# Side-chain substitutions in a minibinder against a DUF6950 protein

The target was a DUF6950 domain-containing protein from Zavarzinia.

Target sequence: MMLRDYLESCCRRRWEWGSHDCTLFAADWVLAVTGTDPAAGWRGRYGSADECRARLLNAGGLEAVVARAMTAARFSETDAPVTGDVGLVRAPTALDGMGVVSAIRQGDLWVVRGIRRLLAAPFPTARAWRVAA

Starting binder sequence: GLKVKAKGTFADEDVDLDLEGGEDDDDVLGQISNDKIFVQAYLTREGNDYVLEIYAIDDDGNAEYYEFTFTADPDEDVEVEVEFSPDKQTITQ

Folding the sequences together gives this model.
């Protein structure tokens, strides 16, 4: 699947906690291109902002959750993300304003799933993982 | 129609965005990009409720987010002005 086609399909979706949100947006891309679901333990397991926040706090925060999931799925970290890679970036969050969220690299920009739309911008990179083959 | 003016400062740069929408426009985008800043503003409508989202990023990776909500009758001519800076966010209707 080409990243452009995936992103176009996401533009027609609405935000839904536990199905299509900032974290699952990136996880669904990893699943689509690799067949590995890094969010298998999270998909469908929360249905609101409060449930998501509570679950993240219990698990040590979003960065810890993503890093453990990507390590368990054997994805390598990279300092030079390319189109199709995923990462953690500083961007608007649905939970607490600006914060760390999951993102997909497209060229020199990061794409994040905001509550109202996809956002594409040069969001500051915190961490990135090689997903592209 | 609806006119929204977003004026502010970010990273010592002046930002001036004009967003205009017709009765049928549920989403309007404004953007400024130069060698120092990248600023995007999204105006979203649902019924009489509007959300203006502004996010700004400088060349050092500092980022800010501003959100304004207001109501307006989409069948009437309405002008809204927002001001934003790290220290102050105001809206005038």
């Amino acid at each position: 699947m080409m990243l452009r086609d995936y992103l176009e399909s996401c533009c027609r979706r609405r935000w839904e906690w536990g199905s299509h949100d900032c974290t699952l947006f990136a996880a669904d891309w990893v699943l689509a291109v690799t067949g590995t679901d890094p969010a298998a333990g999270w998909r469908g397991r929360y249905g609101s902002a409060d449930e998501c926040r509570a679950r993240l706090l219990n698990a040590g925060g979003l960065e810890a959750v993503v890093a453990r999931a990507m390590t368990a799925a054997r994805f390598s970290e990279t300092d030079a993300p390319v189109t199709g890679d995923v990462g953690l970036v500083r961007a608007p969050t649905a939970l607490d304003g600006m914060g760390v969220v999951s993102a997909i690299r497209q060229g020199d920009l990061w794409v994040v799933r905001g509550i109202r739309r996809l956002l594409a911008a040069p969001f500051p990179t915190a961490r990135a993982w090689r997903v592209a083959a | 129609g609806l006119k929204v003016k977003a004026k502010g400062t970010f990273a010592d740069e002046d930002v001036d965005l004009d967003l205009e929408g017709g009765e049928d426009d549920d989403d309007v985008l404004g953007q400024i990009s130069n060698d120092k800043i990248f600023v995007q503003a999204y105006l979203t409508r649902e019924g009489n409720d509007y959300v203006l989202e502004i996010y700004a990023i400088d060349d050092d990776g500092n980022a800010e987010y501003y959100e304004f909500t207001f109501t307006a009758d989409p069948d009437e001519d309405v002008e809204v002005e927002v001001e934003f800076s790290p220290d102050k966010q105001t809206i005038t209707q």

All structures and binding effects described here were predicted by a model, and experiments might show something different.

## 1. E53R

With E53R in the binder, predicted affinity fell sharply. E53, on the binder's fifth strand, had rested against target R116 and formed salt bridges with both R116 and R117. The variant could not be placed reliably on the target, probably because arginine replaced that attraction with repulsion between like charges.

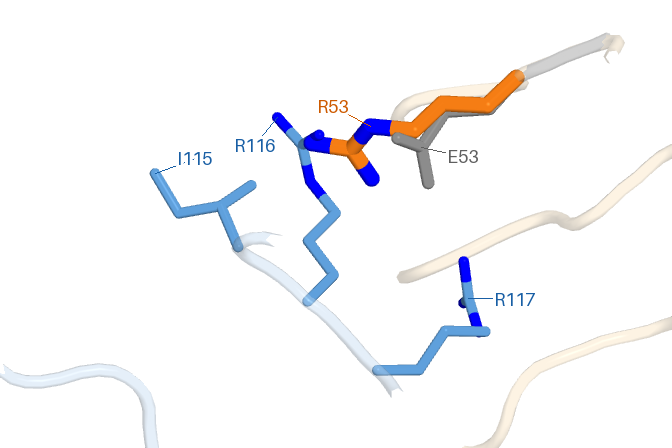
Binder substitution E53R, laid onto the parent's pose near target I115, R116 and R117, with the old side chain gray, the new one orange and target residues blue. Only one of the repeated predictions is pictured each time, with dashes for its possible hydrogen bonds; the description keeps to bonds found in a majority of the models.

## 2. Q40W

Q40W was predicted to weaken binding greatly. Q40, on the binder's fourth strand, had only grazed target A120, and with tryptophan the arrangement of the complex became uncertain. A large, rigid ring may not have fitted between the two proteins at this point.

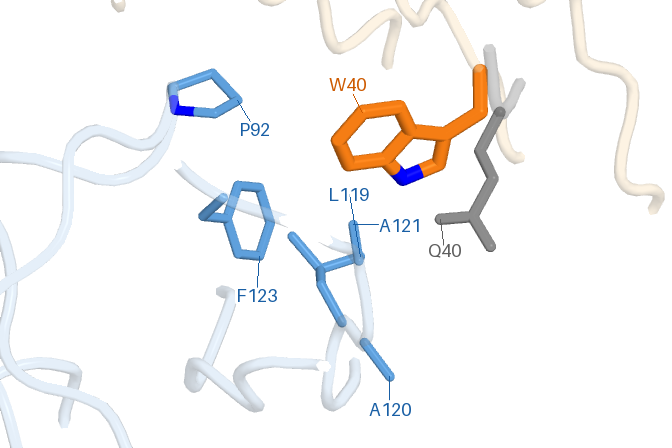
Binder substitution Q40W with target P92, L119, A120, A121 and F123.

## 3. Q40I

Q40I left predicted affinity essentially unchanged, and the starting design remained the parent sequence. Isoleucine made no lasting contact with the target. Elsewhere, binder I57 lost target P122, binder Y65 lost target M98, and the backbone hydrogen bond from binder A63 to target R90 disappeared. These contacts, like glutamine's light touch on target A120, appeared dispensable in this setting.

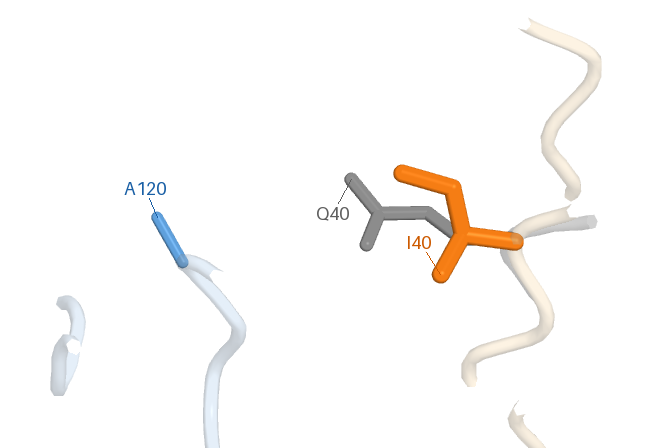
Binder substitution Q40I with target A120.

## 4. I57K/E67K

The I57K/E67K variant scored below the parent sequence. Binder I57, on the fifth strand, had lain against target P122 and F123, while binder E67, on the sixth, had paired with target R116. No dependable model of the complex emerged. One lysine brought charge to a nonpolar patch and the other reversed the charge facing an arginine, so either could have been responsible.

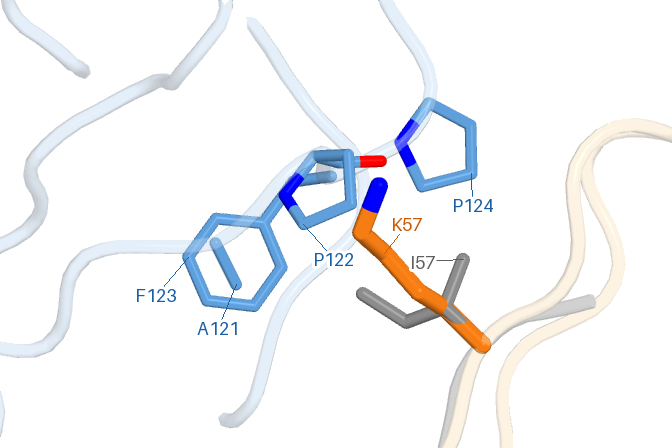
Binder substitution I57K, laid onto the parent's pose near target A121, P122, F123 and P124.

## 5. T44V

T44V was predicted to strengthen binding, and this variant became the parent sequence. On the binder's fourth strand, T44 had leaned against target R116 and hydrogen-bonded to target R117. Valine, which has a methyl in place of threonine's hydroxyl, kept the first contact and gave up the second. It may have suited the hydrocarbon portion of the arginine side chain better, and it also favors strand structure.

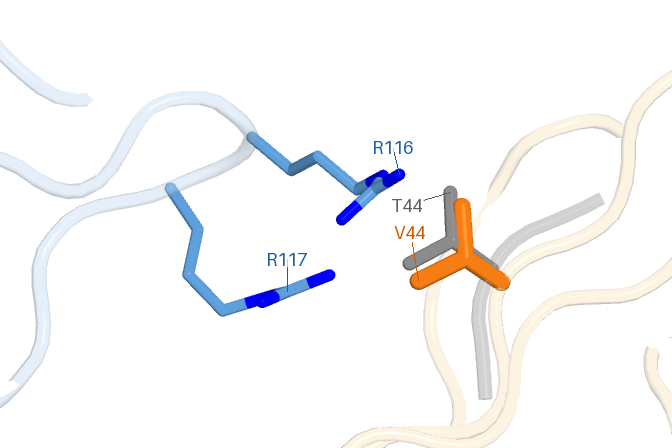
Binder substitution T44V with target R116 and R117.

## 6. N62E

Predicted affinity fell with N62E. Binder N62, on the sixth strand, had no persistent contact with the target, yet the glutamate variant could not be docked with any certainty. The contacts did not explain this result.

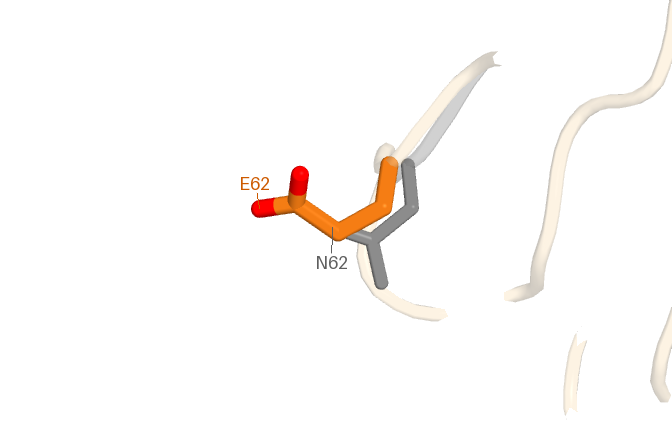
Binder substitution N62E, with no target residue near enough to be drawn.

## 7. V51M/E67D

V51M/E67D scored far below the parent sequence. Both binder residues had engaged target R116, V51 through nonpolar contact from the fifth strand and E67 through a salt bridge. The variant's position on the target was unresolved. Methionine may have crowded the arginine, or the shorter aspartate may have failed to reach it, but their effects could not be separated.

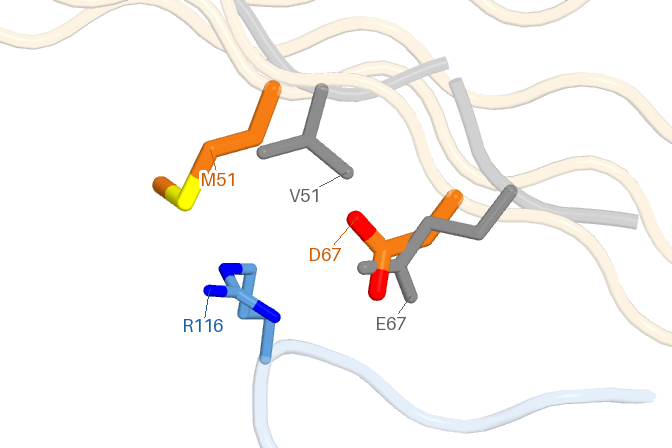
Binder substitutions V51M/E67D with target R116.

## 8. A63P

A63P was predicted to weaken binding. In the parent sequence, A63 on the binder's sixth strand made a backbone hydrogen bond to target R90 and touched target P124. The proline variant gave no trustworthy pose. Proline lacks an amide hydrogen and restricts the backbone, so it plausibly distorted the strand. Loss of the bond alone was a less likely cause, since Q40I had lost it without a predicted penalty.

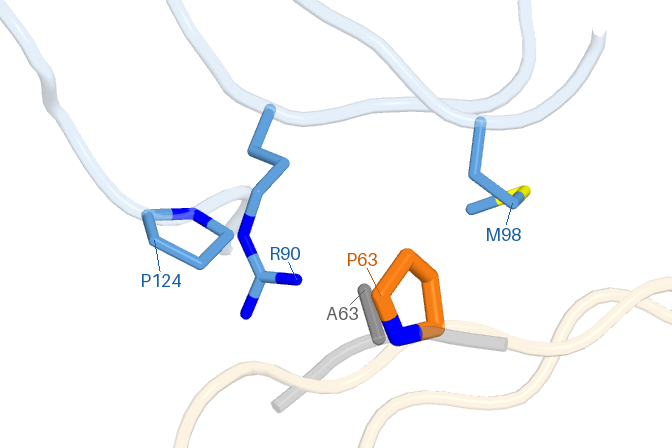
Binder substitution A63P with target R90, M98 and P124.

## 9. N48D/Y65F

For N48D/Y65F, predicted affinity fell. Binder N48 lay in a loop with no regular target contact, whereas Y65, on the binder's sixth strand, had rested on target P92 and M98. The model could not settle on a binding mode. Phenylalanine retained the ring and dropped only the hydroxyl, so the contacts offered no clear explanation, and neither substitution could be singled out.

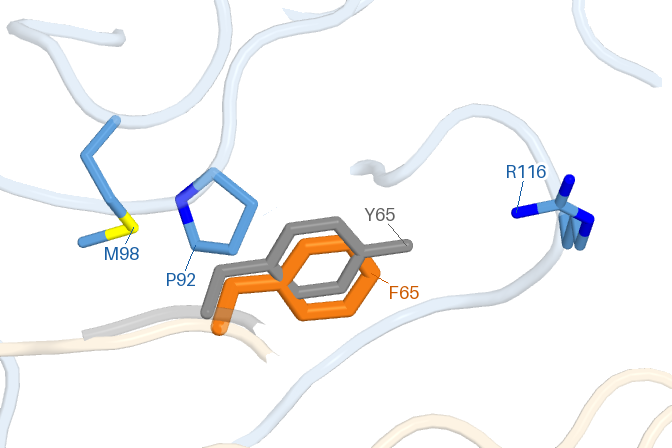
Binder substitution Y65F with target P92, M98 and R116.

## 10. E53F

A large drop in predicted affinity followed E53F. Phenylalanine could not form the salt bridges that binder E53 had made with target R116 and R117, and the complex was left poorly defined. Aromatic rings can stack against arginine, but that evidently did not compensate here. Together with E53R, this suggested that the position needed its negative charge, although both replacements also added bulk.

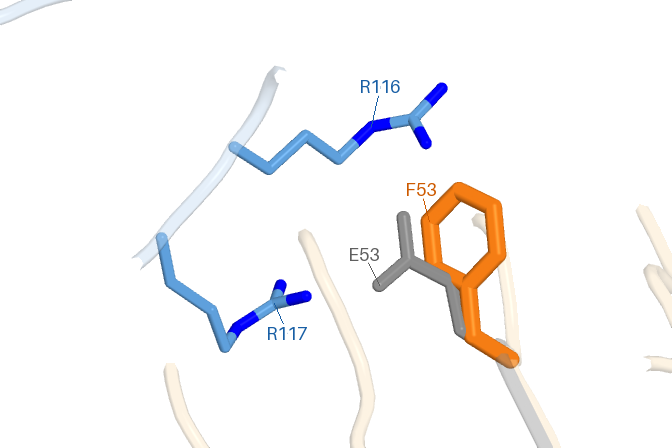
Binder substitution E53F, laid onto the parent's pose near target R116 and R117.

## 11. Q40T/E67D

Q40T/E67D was predicted to weaken binding severely. In the parent sequence carrying T44V, binder Q40 hydrogen-bonded to the backbone of target A120, and binder E67 still paired with target R116. Both replacements were shorter and may have fallen out of reach; no reliable pose was found. E67D had now appeared in two variants with large predicted losses, which cast suspicion on it without isolating its effect.

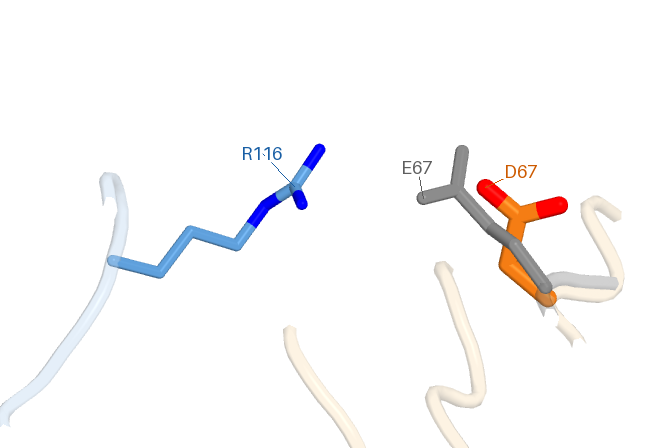
Binder substitution E67D with target R116.

## 12. Y42L

The Y42L variant scored far below the parent sequence. Y42, on the binder's fourth strand, had lain against target R117 and L119, and with leucine the binder had no well-defined place on the target. Hydrophobicity alone seemed insufficient. Tyrosine's flat, polar-tipped ring may have matched the arginine in a way that a branched aliphatic group could not.

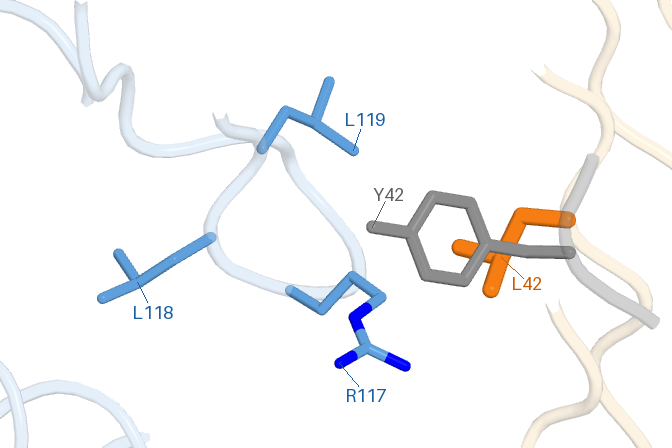
Binder substitution Y42L with target R117, L118 and L119.

## 13. Y42D/E53D

Predicted affinity fell steeply with Y42D/E53D, and the docking was again uncertain. The binder lost the ring that had met target R117 and L119, and the acid that had bridged target R116 and R117 was shortened. Extra negative charge near the arginines was therefore not enough. Shape and reach probably mattered too, though the share due to each substitution was unknown.

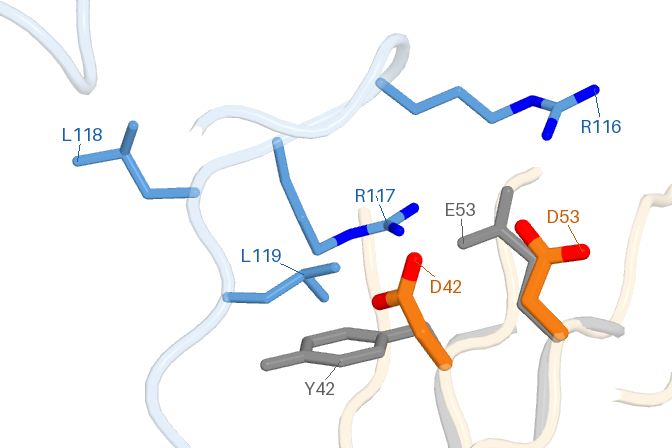
Binder substitutions Y42D/E53D, laid onto the parent's pose near target R116, R117, L118 and L119.

## 14. F38I

F38I was predicted to weaken binding. On the binder's fourth strand, F38 had covered target A121 and P122, whereas isoleucine met P122 and F123 in a shifted pose. Binder I57 moved from target P122 to R90, A91 and P92. Binder V51 lost target R116, and binder D27 lost a salt bridge with target R117. The phenyl ring may have helped hold the binder in register, so that replacing it disturbed distant contacts.

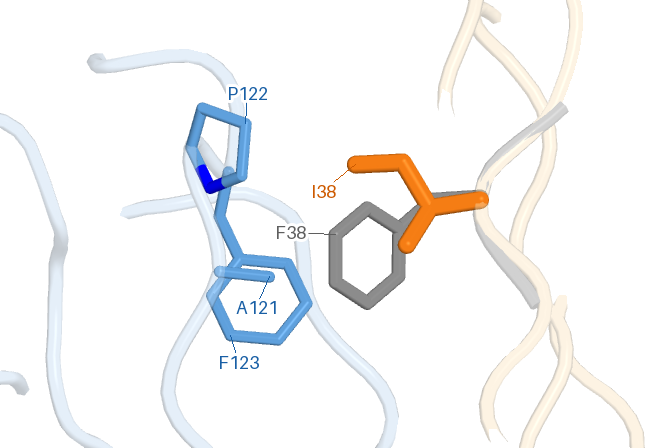
Binder substitution F38I with target A121, P122 and F123, with the old binder laid onto the new pose.

## 15. Y55L

With Y55L, predicted affinity rose sharply, and the variant became the new parent sequence. Y55, on the binder's fifth strand, had contacted target P92 and L119; leucine kept P92 and exchanged L119 for F123. Binder Q40 gained a hydrogen bond to target R117, while binder D27 lost its salt bridge to that arginine. A smaller, wholly nonpolar side chain probably fitted better against the target's proline and phenylalanine, and may have given Q40 room to reposition.

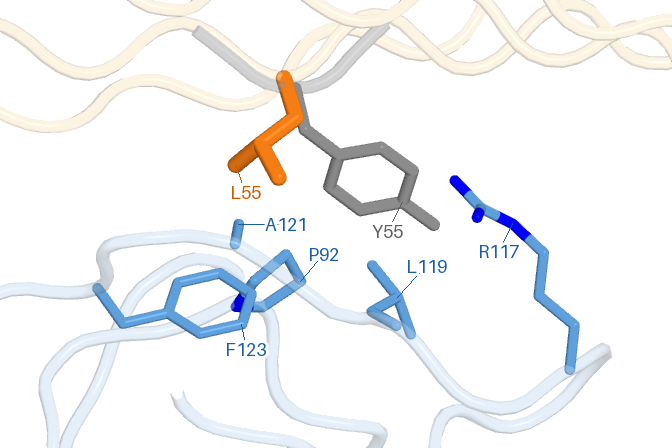
Binder substitution Y55L with target P92, R117, L119, A121 and F123.

## 16. Y42F/E64M

Y42F/E64M scored below the parent sequence. Binder F42 kept tyrosine's contact with target R117 and added L119, while position 64, on the binder's sixth strand, only brushed target M98 before and after. Binder D27 regained its salt bridge with target R117 and binder E53 settled against target R116, but binder Q40 lost its hydrogen bond to R117. Tyrosine's hydroxyl may have helped organize the polar groups around that arginine, although E64M could also have contributed to the predicted loss.

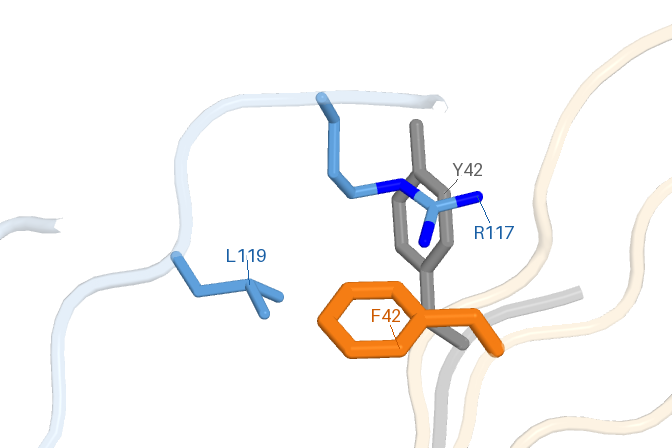
Binder substitution Y42F with target R117 and L119.

## 17. G21L/Y65M

G21L/Y65M was predicted to strengthen binding, and both substitutions were carried into the parent sequence. Position 21, on the binder's second strand, had no sustained target contact as either residue. Binder M65 kept tyrosine's contact with target P92 but not M98, and binder E46 gained a salt bridge with target R116. Flexible methionine may have fitted the proline better, or leucine may have steadied a strand where glycine is usually unfavorable. Neither could be credited alone.

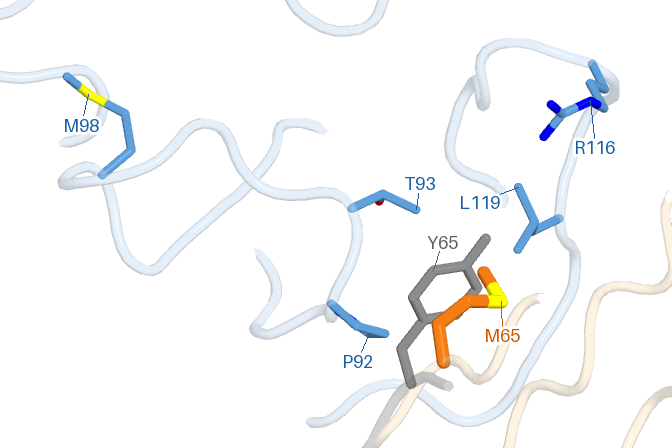
Binder substitution Y65M with target P92, T93, M98, R116 and L119.

## 18. Q40M

Q40M brought a large fall in predicted affinity. Binder Q40 had hydrogen-bonded to target R117 and the backbone of target A120, whereas methionine only skimmed target L119, A120 and A121. The pose shifted: binder E53 lost its salt bridges to target R116 and R117, and binder V51 lost R116. New contacts from binder D27, V44 and I57 to target R117, R116 and P124, respectively, did not compensate.

Methionine resembles glutamine in size, so the missing amide was the likely cause. This was consistent with the neutral Q40I result, obtained in a parent where Q40 had not yet formed these hydrogen bonds.

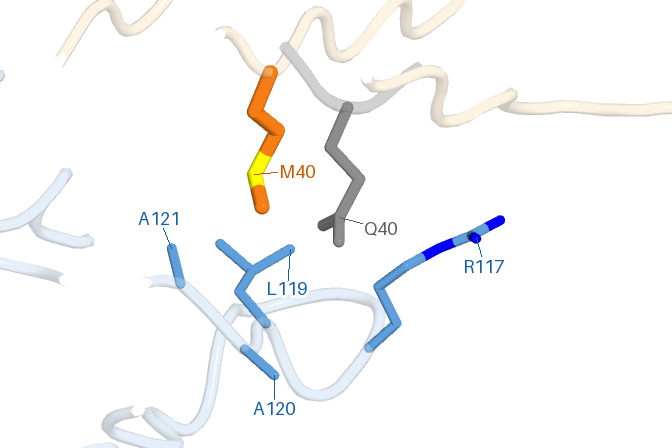
Binder substitution Q40M with target R117, L119, A120 and A121.

## 19. E64D

Predicted affinity held steady with E64D, and the parent sequence was retained. At binder position 64, glutamate and aspartate alike made only glancing contact with target P92. The length of the acid appeared to matter little at the edge of the interface.

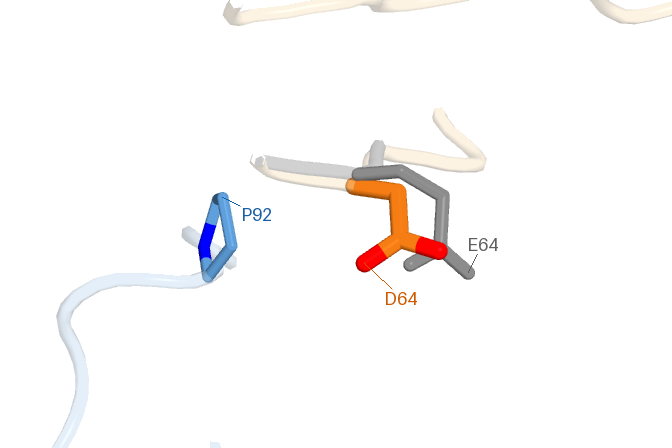
Binder substitution E64D with target P92.

## The resulting design

The best design carried G21L/T44V/Y55L/Y65M. It scored far above the starting binder, and its interface was predicted with confidence.

Final binder sequence: GLKVKAKGTFADEDVDLDLELGEDDDDVLGQISNDKIFVQAYLVREGNDYVLEILAIDDDGNAEMYEFTFTADPDEDVEVEVEFSPDKQTITQ

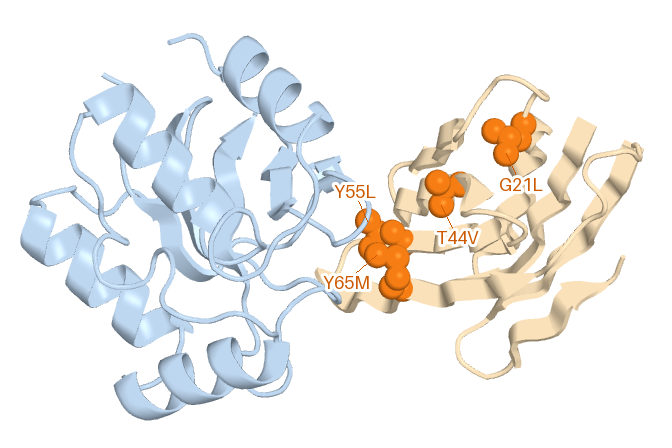
The whole final complex, with the target pale blue, the binder pale orange and the side chains that differ from the start shown as orange spheres.

## What this target wants from a binder

The predictions favored acidic side chains facing target R116 and R117. Binder E53, which paired with both, had the strongest support, and binder E46 and E67 also paired with R116. Around these charges, the preferred binder residues were valine at 44 and 51, tyrosine at 42 against target R117, and glutamine at 40, whose amide linked R117 and the backbone of target A120.

For the target's nonpolar surface, the predictions favored hydrophobic side chains of suitable shape. Binder F38 covered target A121 and P122, binder I57 met P122 and F123, and binder A63 and M65 rested on P92. Leucine at binder position 55, against target P92 and F123, gave the largest predicted gain. The support for V51, I57, E67, M65 and the noncontacting L21 was less direct, because these binder positions changed only in paired substitutions.

In the binder, the predictions argued against arginine or phenylalanine at 53, aliphatic replacements for the rings at 38 and 42, tryptophan or methionine at 40, proline at 63 and, for unclear reasons, glutamate at 62. More tentatively, they disfavored lysine at 57 or 67 and shortening the glutamates that reached the target's arginines.